# Fitting an antibody to a bacterial ACT domain

Our target is the ACT domain of prephenate dehydrogenase from Lactococcus lactis subsp. cremoris. The site spans helices and neighbouring loops, with many charged side chains around a small hydrophobic patch.

Here is the target: DLFISVPDEKGVVLRVLALLQDFSITNIKINEENREDIHGQLQISFKRAEDLQEAREIIEKATDFTVV

And here is our starting antibody Fv: VH: QVQLVQSGAEVKKPGASVKVSCKASGYGAIRRRIHWVRQAPGQGLEWMGYITIAFDYIKYNEKFKGKATMTSDTSASTAYMELSSLRSDDTAVYYCARGEPGEYSLAYWGQGTTVTVSS VL: DIVMTQSPSTLSASVGDRVTITCKASQSIDDDLAWYQQKPGKAPKLLISDASTLQSGVPSRFSGSGSGTEFTLTISSLQPDDFATYFCQQTDSTPLTFGQGTKLEIK

Predicted starting complex, target first:
């Protein structure tokens, strides 16, 4: 699974998913997280394990979000 | 709706390079993986790798690293593949291709670009 | 790399025949298998994805089956338009790999 810490911003989930359009996503979960800088965490599951590394690189390149 | 239009045929001498283009149309085309597949005369299909135009993310088949260089131009919605240090066994039809979102099966194909390397 | 082996390499058949082409993967690829048809001078055409899912516009005489390591493409009653070369492709993982092809010829 890919874990992405997202800020409390309007449309942030949609923005992340738009970056991952070409992946076979099998599950999406939004976990609540109230640490000092983060209100939510996206948990994304992929059909192919190799897609996880590609998705990580795209998110890291296109955003300043923390990817676990 | 989805179209992949490739540049025209090329005839090159050994040692030269060639750059093939693949213009992708349709909504969201720049965020899709554009695959490159080659087919030597009378031979089967070989997957060379893919590029995602908008993100410049590239995955090469190891066999073609050093031979092929994939690039893109987001404003032109175009993927490129450059073949360097051409040899006669690089003679082939080079296709670009794309699947539905998330699919490695290739539902959409360009018309192919024939590259001929002869002395 | 996952090796895809097709059989036969060449198949001669008549209009109306039922034909079967086999594709074997060197390791399990679940149902991640595509079939393509290619005619001379043309790009491949996707017929079947995920081993058995028929693509839009492909005649119902084409069917695919199998999972794991062995897969078949079946044409239940050959038509003149079906004489072509057929390729399987594993869609499980990169590098994506194709079978060597099966040329279906008129007997």
């Amino acid at each position: 699974d890919l874990f992405i810490s997202v800020p409390d911003e309007k449309g942030v989930v949609l923005r992340v998913l738009a970056l991952l359009q070409d992946f076979s996503i099998t599950n999406i979960k939004i976990n609540e997280e109230n640490r000092e800088d983060i209100h939510g965490q996206l948990q994304i599951s992929f059909k192919r394990a190799e897609d996880l590394q590609e998705a990580r690189e795209i998110i890291e390149k296109a955003t300043d979000f923390t990817v676990v | 709706q989805v179209q992949l239009v490739q540049s025209g045929a090329e005839v090159k001498k050994p040692g030269a390079s060639v750059k093939v283009s693949c213009k992708a149309s349709g909504y969201g085309a720049i965020r899709r993986r554009i695959h490159w597949v080659r087919q030597a005369p009378g031979q089967g299909l070989e997957w060379m790798g893919y590029i995602t135009i908008a993100f410049d993310y590239i995955k090469y088949n190891e066999k073609f690293k050093g031979k092929a260089t994939m690039t893109s131009d987001t404003s032109a919605s175009t993927a490129y593949m450059e073949l360097s240090s051409l040899r006669s066994d690089d003679t082939a039809v080079y296709y670009c291709a794309r699947g539905e979102p998330g699919e490695y099966s290739l539902a959409y194909w360009g018309q192919g670009t024939t590259v001929t390397v002869s002395s | 790399d996952i090796v895809m082996t097709q059989s036969p390499s060449t198949l001669s058949a008549s209009v109306g025949d039922r034909v079967t082409i086999t594709c074997k993967a060197s390791q399990s690829i679940d149902d991640d298998l595509a079939w393509y048809q290619q005619k001379p001078g043309k790009a491949p055409k996707l017929l079947i994805s995920d081993a058995s899912t028929l693509q839009s516009g492909v005649p119902s005489r084409f069917s695919g089956s199998g999972s794991g390591t062995e897969f078949t493409l079946t044409i239940s009653s050959l038509q003149p338009d079906d004489f072509a070369t057929y390729f399987c492709q594993q869609t499980d993982s990169t590098p994506l790999t194709f079978g060597q092809g099966t040329k279906l010829e008129i007997k």

Numbering runs sequentially along each chain, and I label antibody residues heavy or light. Every structure and binding effect I describe is computed, not measured.

At the outset, heavy Arg33 hydrogen bonds to target Asp22 and forms salt bridges with target Asp51 and Glu54. Heavy Tyr50, Tyr57 and Tyr104 lie against charged side chains, while heavy Phe55 covers target Leu19 and Ile58. The light chain meets target Lys47, Arg48 and Glu50. Each variant is built on the best design so far, which I call the parent sequence.

## 1. Heavy Y50Q and Y104D

Predicted binding strength for the heavy Y50Q and Y104D variant is far lower than for the parent sequence. Heavy Tyr50, in CDR-H2, rests against target Glu54 and hydrogen bonds to it. Heavy Tyr104, in CDR-H3, does the same with target Glu50 and also leans on Arg48. Without them, the antibody cannot be placed reliably. Lost ring surface and a new negative charge near target acids could both contribute, and we keep the tyrosines.

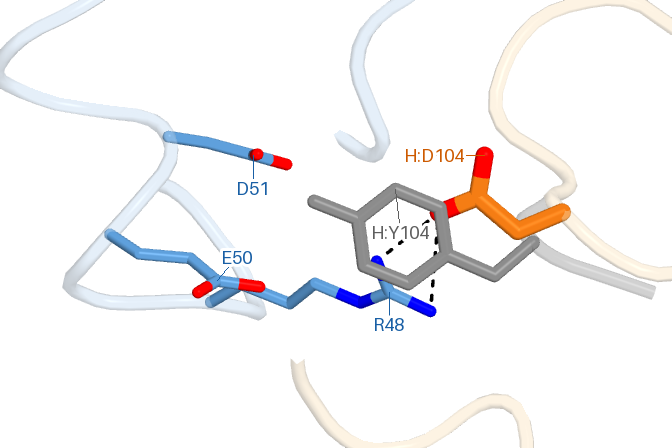
Heavy Y104D beside target Arg48, Glu50 and Asp51, with the old side chain gray, the new one orange and target residues blue. Here and below, any dashes link polar atoms that lie close in one sampled model; some don't hold up in repeat predictions, and the text doesn't count them.

## 2. Light S93N

The light S93N variant's modelled affinity stays about level with the parent sequence. This CDR-L3 serine only grazes target Glu50, and asparagine does no more, so serine stays.

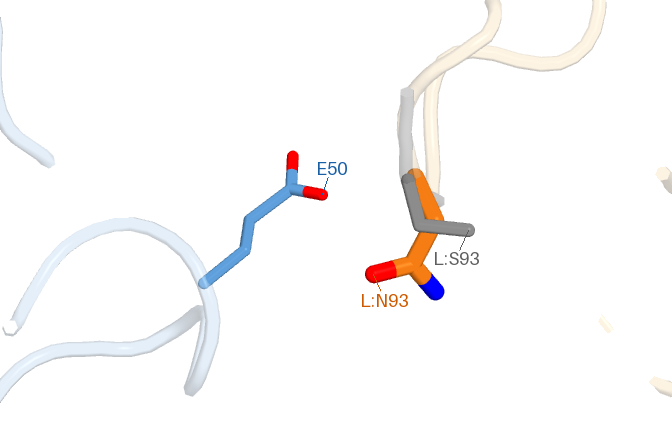
Light S93N beside target Glu50.

## 3. Heavy R31L

The heavy R31L variant is predicted to bind much like the parent sequence. In CDR-H1, arginine lies against target Gln21, whereas leucine just brushes Ala18, Gln21 and Asp22. The salt bridge from heavy Lys59 to target Glu50 also disappears, suggesting that neither original contact is essential. We keep arginine.

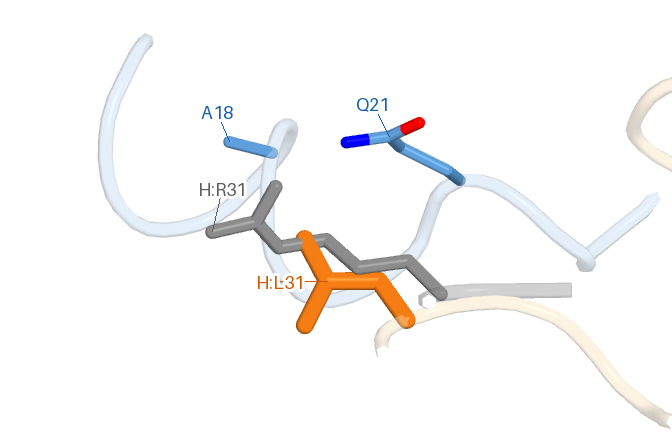
Heavy R31L near target Ala18 and Gln21.

## 4. Heavy G28N and light S93R

Computed binding strength with heavy G28N and light S93R seems level with the parent sequence. The new CDR-H1 asparagine hydrogen bonds to target Gln21, while the arginine hardly reaches target Glu50. Elsewhere, heavy Arg33 loses its bond to the backbone of target Asp22, and light Asp92 its bond to target Arg48. Gains and losses may cancel, and neither replacement goes forward.

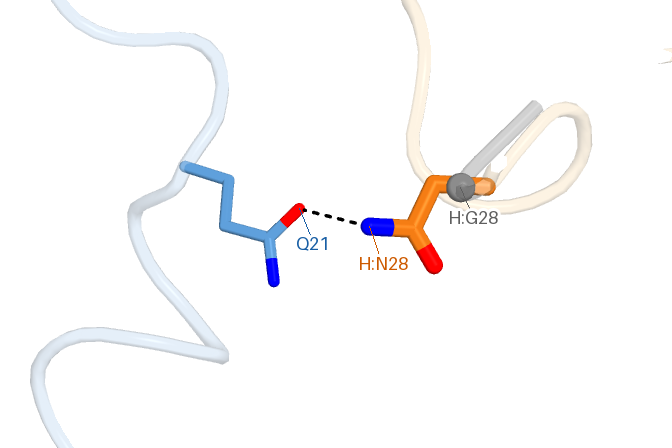
Heavy G28N beside target Gln21.

## 5. Heavy Y57H

The heavy Y57H variant's predicted affinity sinks below that of the parent sequence. This CDR-H2 tyrosine lies across target Glu54 and Glu57, and histidine yields no dependable bound arrangement. Its smaller ring may cover that helix less well. Tyrosine stays.

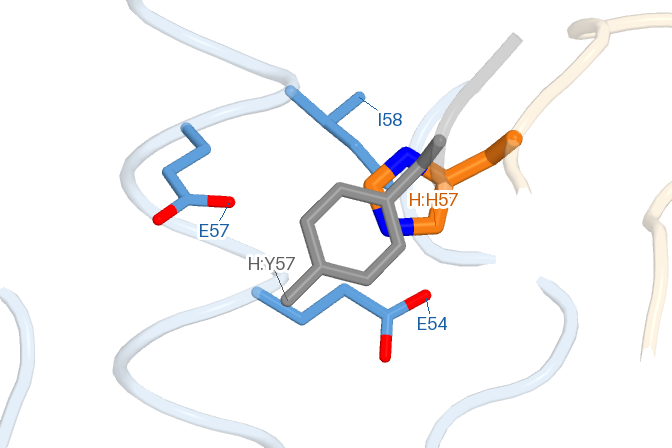
Heavy Y57H near target Glu54, Glu57 and Ile58.

## 6. Light S93T

The light S93T variant is expected to bind about as well as the parent sequence. Threonine turns a glancing contact with target Glu50 into a hydrogen bond. Why no gain? Perhaps that bond merely replaces one with water. We keep serine.

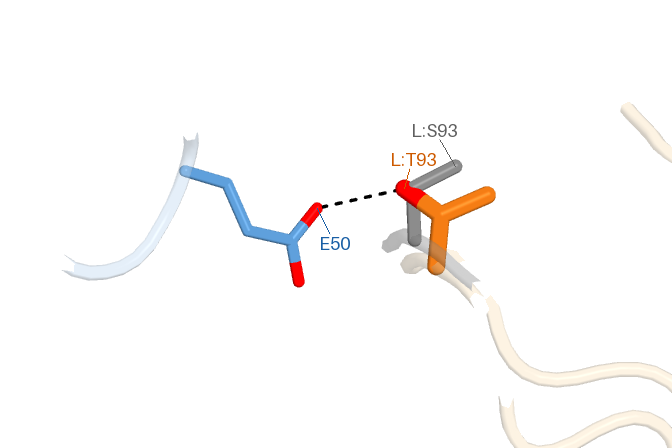
Light S93T beside target Glu50.

## 7. Heavy D56E

Modelled binding strength for heavy D56E seems level with the parent sequence. You might expect a longer acid in CDR-H2 to pair with target Lys61, but glutamate, like aspartate, only skims it. The replacement is dropped.

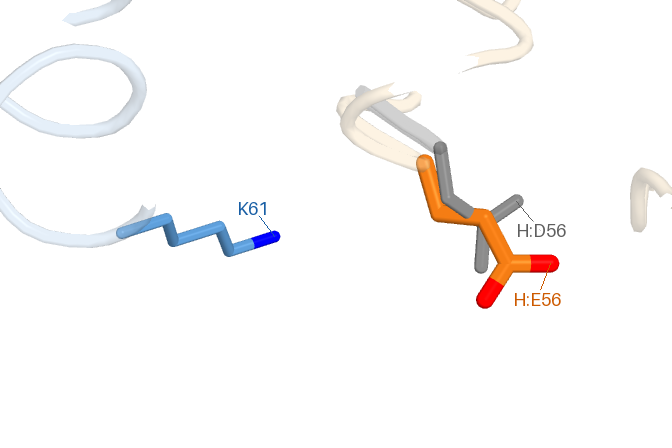
Heavy D56E near target Lys61.

## 8. Light D92L

The light D92L variant's computed affinity stays close to that of the parent sequence. This CDR-L3 position hydrogen bonds to target Arg48 through its backbone, and leucine preserves that bond, which probably explains the tolerance. Aspartate remains.

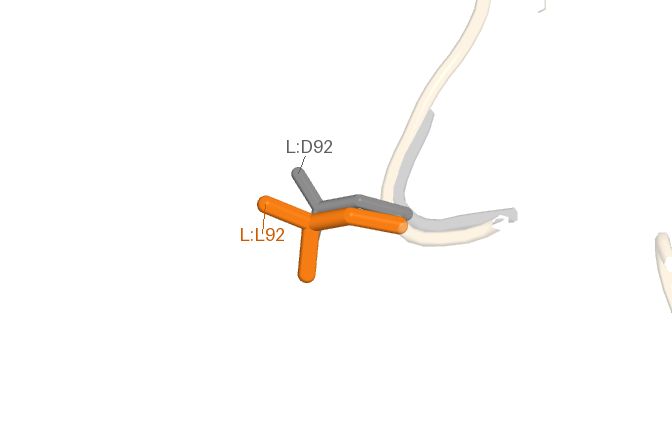
Light D92L, with no target residue close enough to be drawn.

## 9. Heavy Y104W

The heavy Y104W variant is predicted to be a weaker binder than the parent sequence. Tyrosine fits against target Arg48 and Glu50 and hydrogen bonds to the latter, whereas tryptophan leaves the complex uncertain. Being aromatic is apparently not enough: the extra bulk or missing hydroxyl may matter. We keep tyrosine.

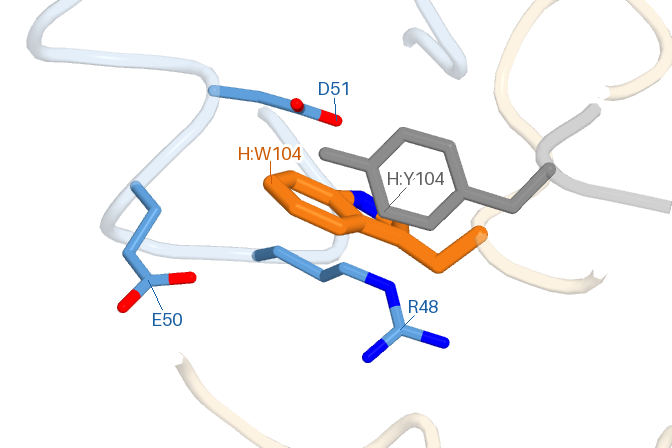
Heavy Y104W beside target Arg48, Glu50 and Asp51.

## 10. Heavy E100M

Predicted binding strength for heavy E100M is higher than for the parent sequence. This CDR-H3 glutamate sits at the edge of target Asp22, and methionine makes no lasting target contact. Nearby, heavy Gly102 trades its backbone hydrogen bond to target Asp22 for one to the backbone of Gln21. Heavy Arg33 no longer sits close to the like-charged target Arg48, although heavy Lys59 loses its salt bridge.

I infer an indirect benefit, perhaps from removing an acid near another acid or letting the loop settle differently. Heavy Met100 joins the parent sequence.

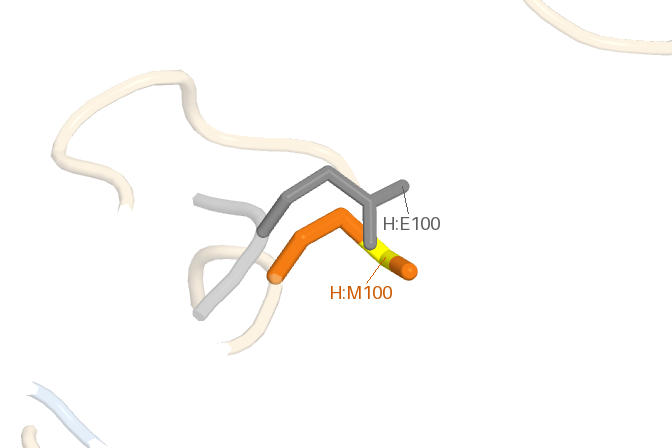
Heavy E100M, with no target residue close enough to be drawn.

## 11. Heavy R33I and G102A

With heavy R33I and G102A, modelled affinity sinks far below that of the parent sequence. No trustworthy complex emerges. Isoleucine in CDR-H1 cannot reproduce arginine's salt bridges to target Asp51 and Glu54, and alanine adds a methyl where the CDR-H3 backbone meets target Gln21. Either could do harm, and both are discarded.

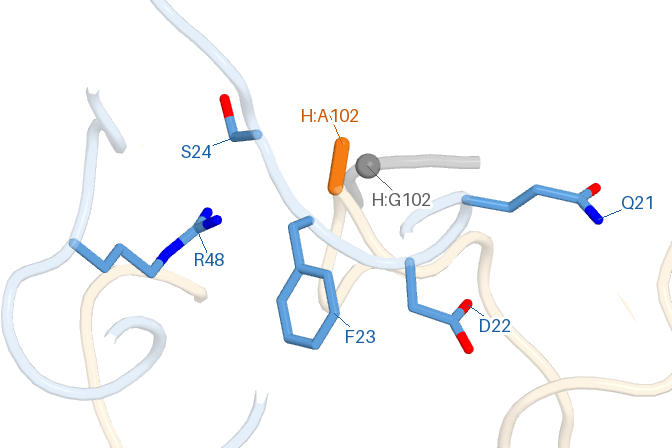
Heavy G102A, laid onto the earlier design's pose, near target Gln21, Asp22, Phe23, Ser24 and Arg48.

## 12. Heavy R32Y

The heavy R32Y variant is predicted to be a stronger binder than the parent sequence. In CDR-H1, tyrosine keeps arginine's packing against target Gln21 and Asp22 while giving up a salt bridge to Asp22. Its neighbour, heavy Arg31, now rests on target Gln21 and bonds to the backbone of Ala18.

There are costs, including the hydrogen bonds from heavy Gly102 to target Gln21 and from light Thr91 to target Arg48, and heavy Arg33 again approaches that target arginine. Still, a broad ring may suit this target loop better than a flexible charge. We carry heavy Tyr32 forward.

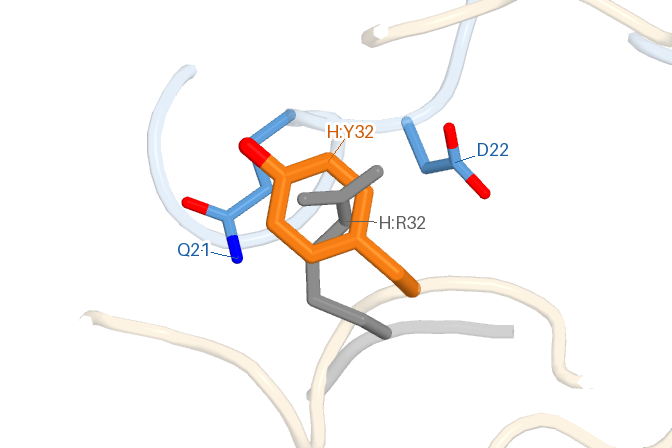
Heavy R32Y beside target Gln21 and Asp22.

## 13. Heavy Y57W

Computed binding strength for heavy Y57W is far lower than for the parent sequence. Tyrosine's fit over target Glu54 and Glu57 gives way to an unreliable placement of the antibody. Recall that histidine also fares poorly: this spot seems to want tyrosine's particular size and shape, and we retain it.

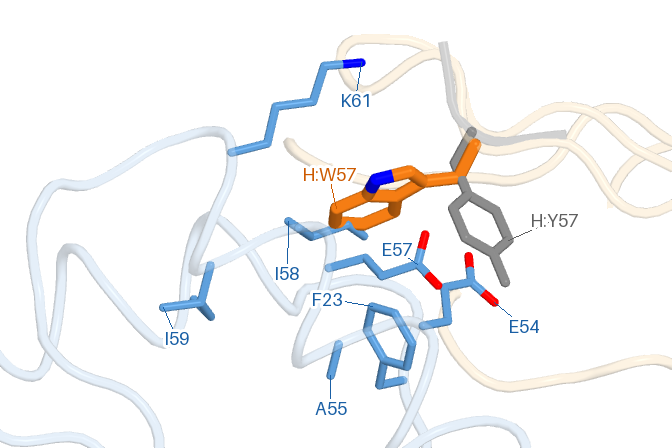
Heavy Y57W, laid onto the earlier design's pose, among target residues including Glu54, Glu57, Ile58 and Lys61.

## 14. Heavy Y32N

The heavy Y32N variant's predicted affinity falls far below that of the parent sequence. Tyrosine covers target Gln21 and Asp22, but asparagine scarcely reaches Asp22. Since arginine also covers both, this position appears to need reach and surface. Tyrosine stays.

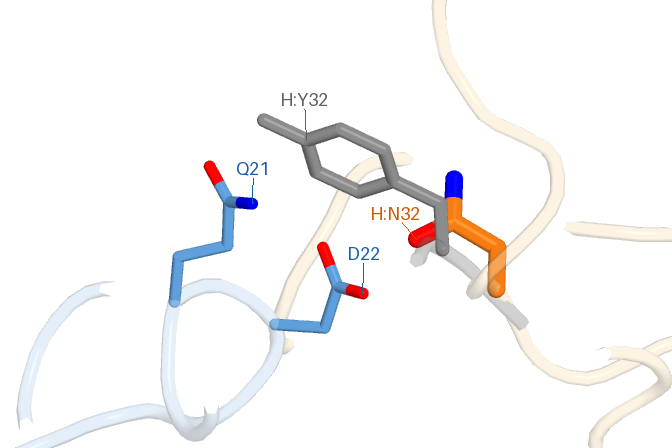
Heavy Y32N beside target Gln21 and Asp22.

## 15. Heavy Y50R and E103Q

The heavy Y50R and E103Q variant is expected to be a much weaker binder than the parent sequence. Heavy Tyr50 packs and hydrogen bonds with target Glu54, while heavy Glu103, in CDR-H3, only brushes target Asp22 and Arg48. Arginine facing an acid sounds attractive, yet no convincing complex forms. I suspect the lost tyrosine, but cannot separate the replacements. Neither is kept.

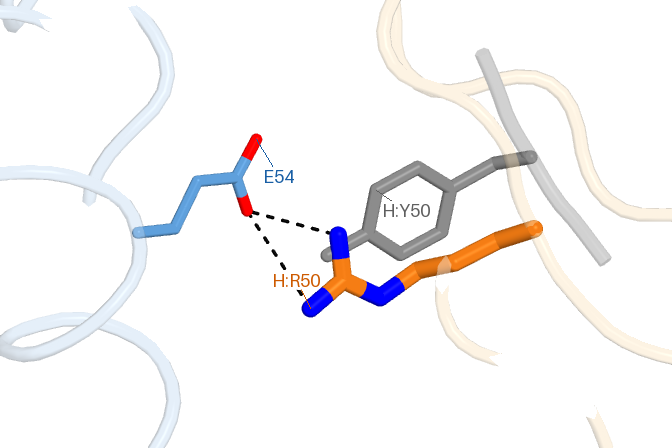
Heavy Y50R beside target Glu54.

## 16. Heavy R33K

Modelled binding strength for heavy R33K is lower than for the parent sequence. Lysine keeps the hydrogen bonds to target Asp22 and the salt bridge to Glu54, but pairs with Asp22 in place of Asp51. Arginine's broad guanidinium group probably spans the helical acids better than a compact amine can. We keep arginine.

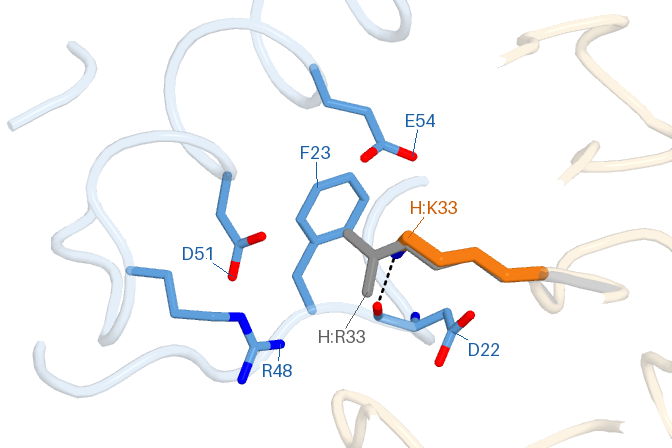
Heavy R33K among target Asp22, Phe23, Arg48, Asp51 and Glu54.

## 17. Heavy Y57H

Now alongside heavy Met100 and Tyr32, heavy Y57H sends predicted affinity far below that of the parent sequence. Histidine still rests on target Glu54 but loses Glu57, and a new salt bridge from heavy Arg33 to target Asp22 apparently cannot compensate. That supports our idea about covering the helix, and tyrosine remains.

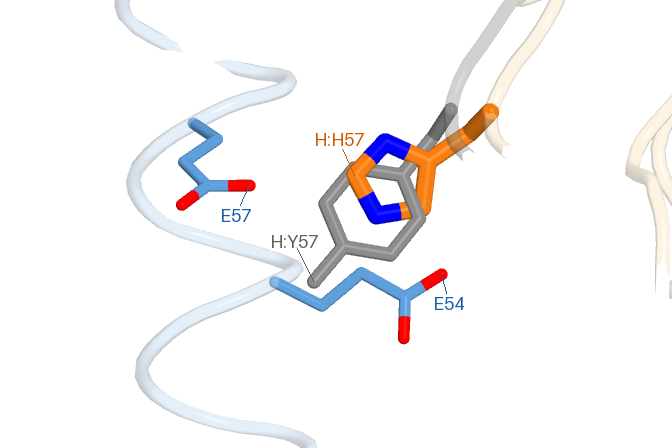
Heavy Y57H beside target Glu54 and Glu57.

## 18. Heavy R31Y and D56P

The heavy R31Y and D56P variant is predicted to be a stronger binder than the parent sequence. Tyrosine gives up arginine's hydrogen bond to target Ala18, but lies against Leu19 as well as Gln21. Proline's backbone accepts a hydrogen bond from target Lys61, which aspartate only grazes.

Meanwhile, heavy Phe55 extends onto target Ala62, heavy Tyr57 onto target Ile58, and heavy Arg33 gains a salt bridge to target Asp22. The tyrosine may bury more hydrophobic surface and the proline may steady CDR-H2, but neither can take the credit alone. We keep both.

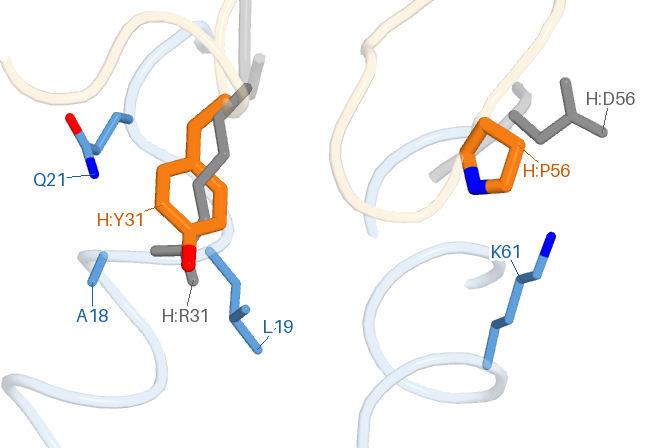
Heavy R31Y and D56P near target Ala18, Leu19, Gln21 and Lys61.

## What this target wants

The best design overall carries heavy R31Y, R32Y, D56P and E100M. It is predicted to bind far better than the starting antibody, with moderate confidence in the modelled interface.

Here is its sequence: VH: QVQLVQSGAEVKKPGASVKVSCKASGYGAIYYRIHWVRQAPGQGLEWMGYITIAFPYIKYNEKFKGKATMTSDTSASTAYMELSSLRSDDTAVYYCARGMPGEYSLAYWGQGTTVTVSS VL: DIVMTQSPSTLSASVGDRVTITCKASQSIDDDLAWYQQKPGKAPKLLISDASTLQSGVPSRFSGSGSGTEFTLTISSLQPDDFATYFCQQTDSTPLTFGQGTKLEIK

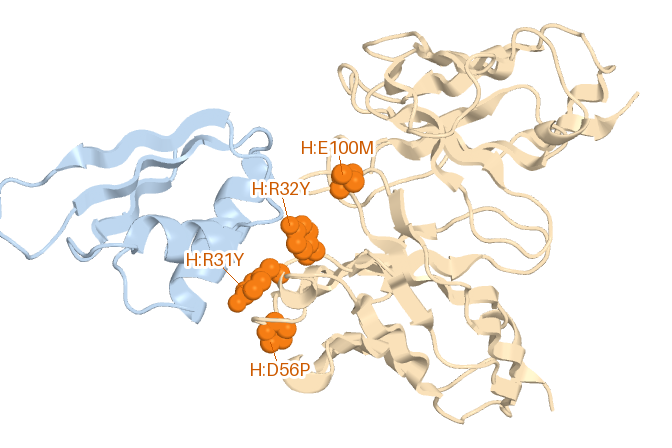
The final complex, with the target pale blue, the binder pale orange and side chains that differ from the start as orange spheres.

So what should you take away? The predictions favor an arginine at heavy 33, linking target Asp22, Asp51 and Glu54, with aromatic rings around it. They favor tyrosine at heavy 32 over target Gln21 and Asp22, at heavy 57 along the target helix, and at heavy 104 against target Arg48 and Glu50. At heavy 100, they prefer methionine to glutamate.

Heavy Tyr31 and Pro56 are favored as a pair. Heavy Tyr50 and Gly102 look worth preserving, though each is only changed alongside another residue. Heavy Phe55 covers the hydrophobic patch, and light Asp32 and Thr94 engage target Lys47 and Glu50 respectively, but no variant tests these positions.

Finally, the predictions argue against shortening heavy 32 to asparagine, exchanging the tyrosines at heavy 57 or 104 for the other rings tried, or treating lysine as equivalent to heavy Arg33. They offer little reward for extra polar contacts at the rim, and favor well-fitted rings around that central arginine.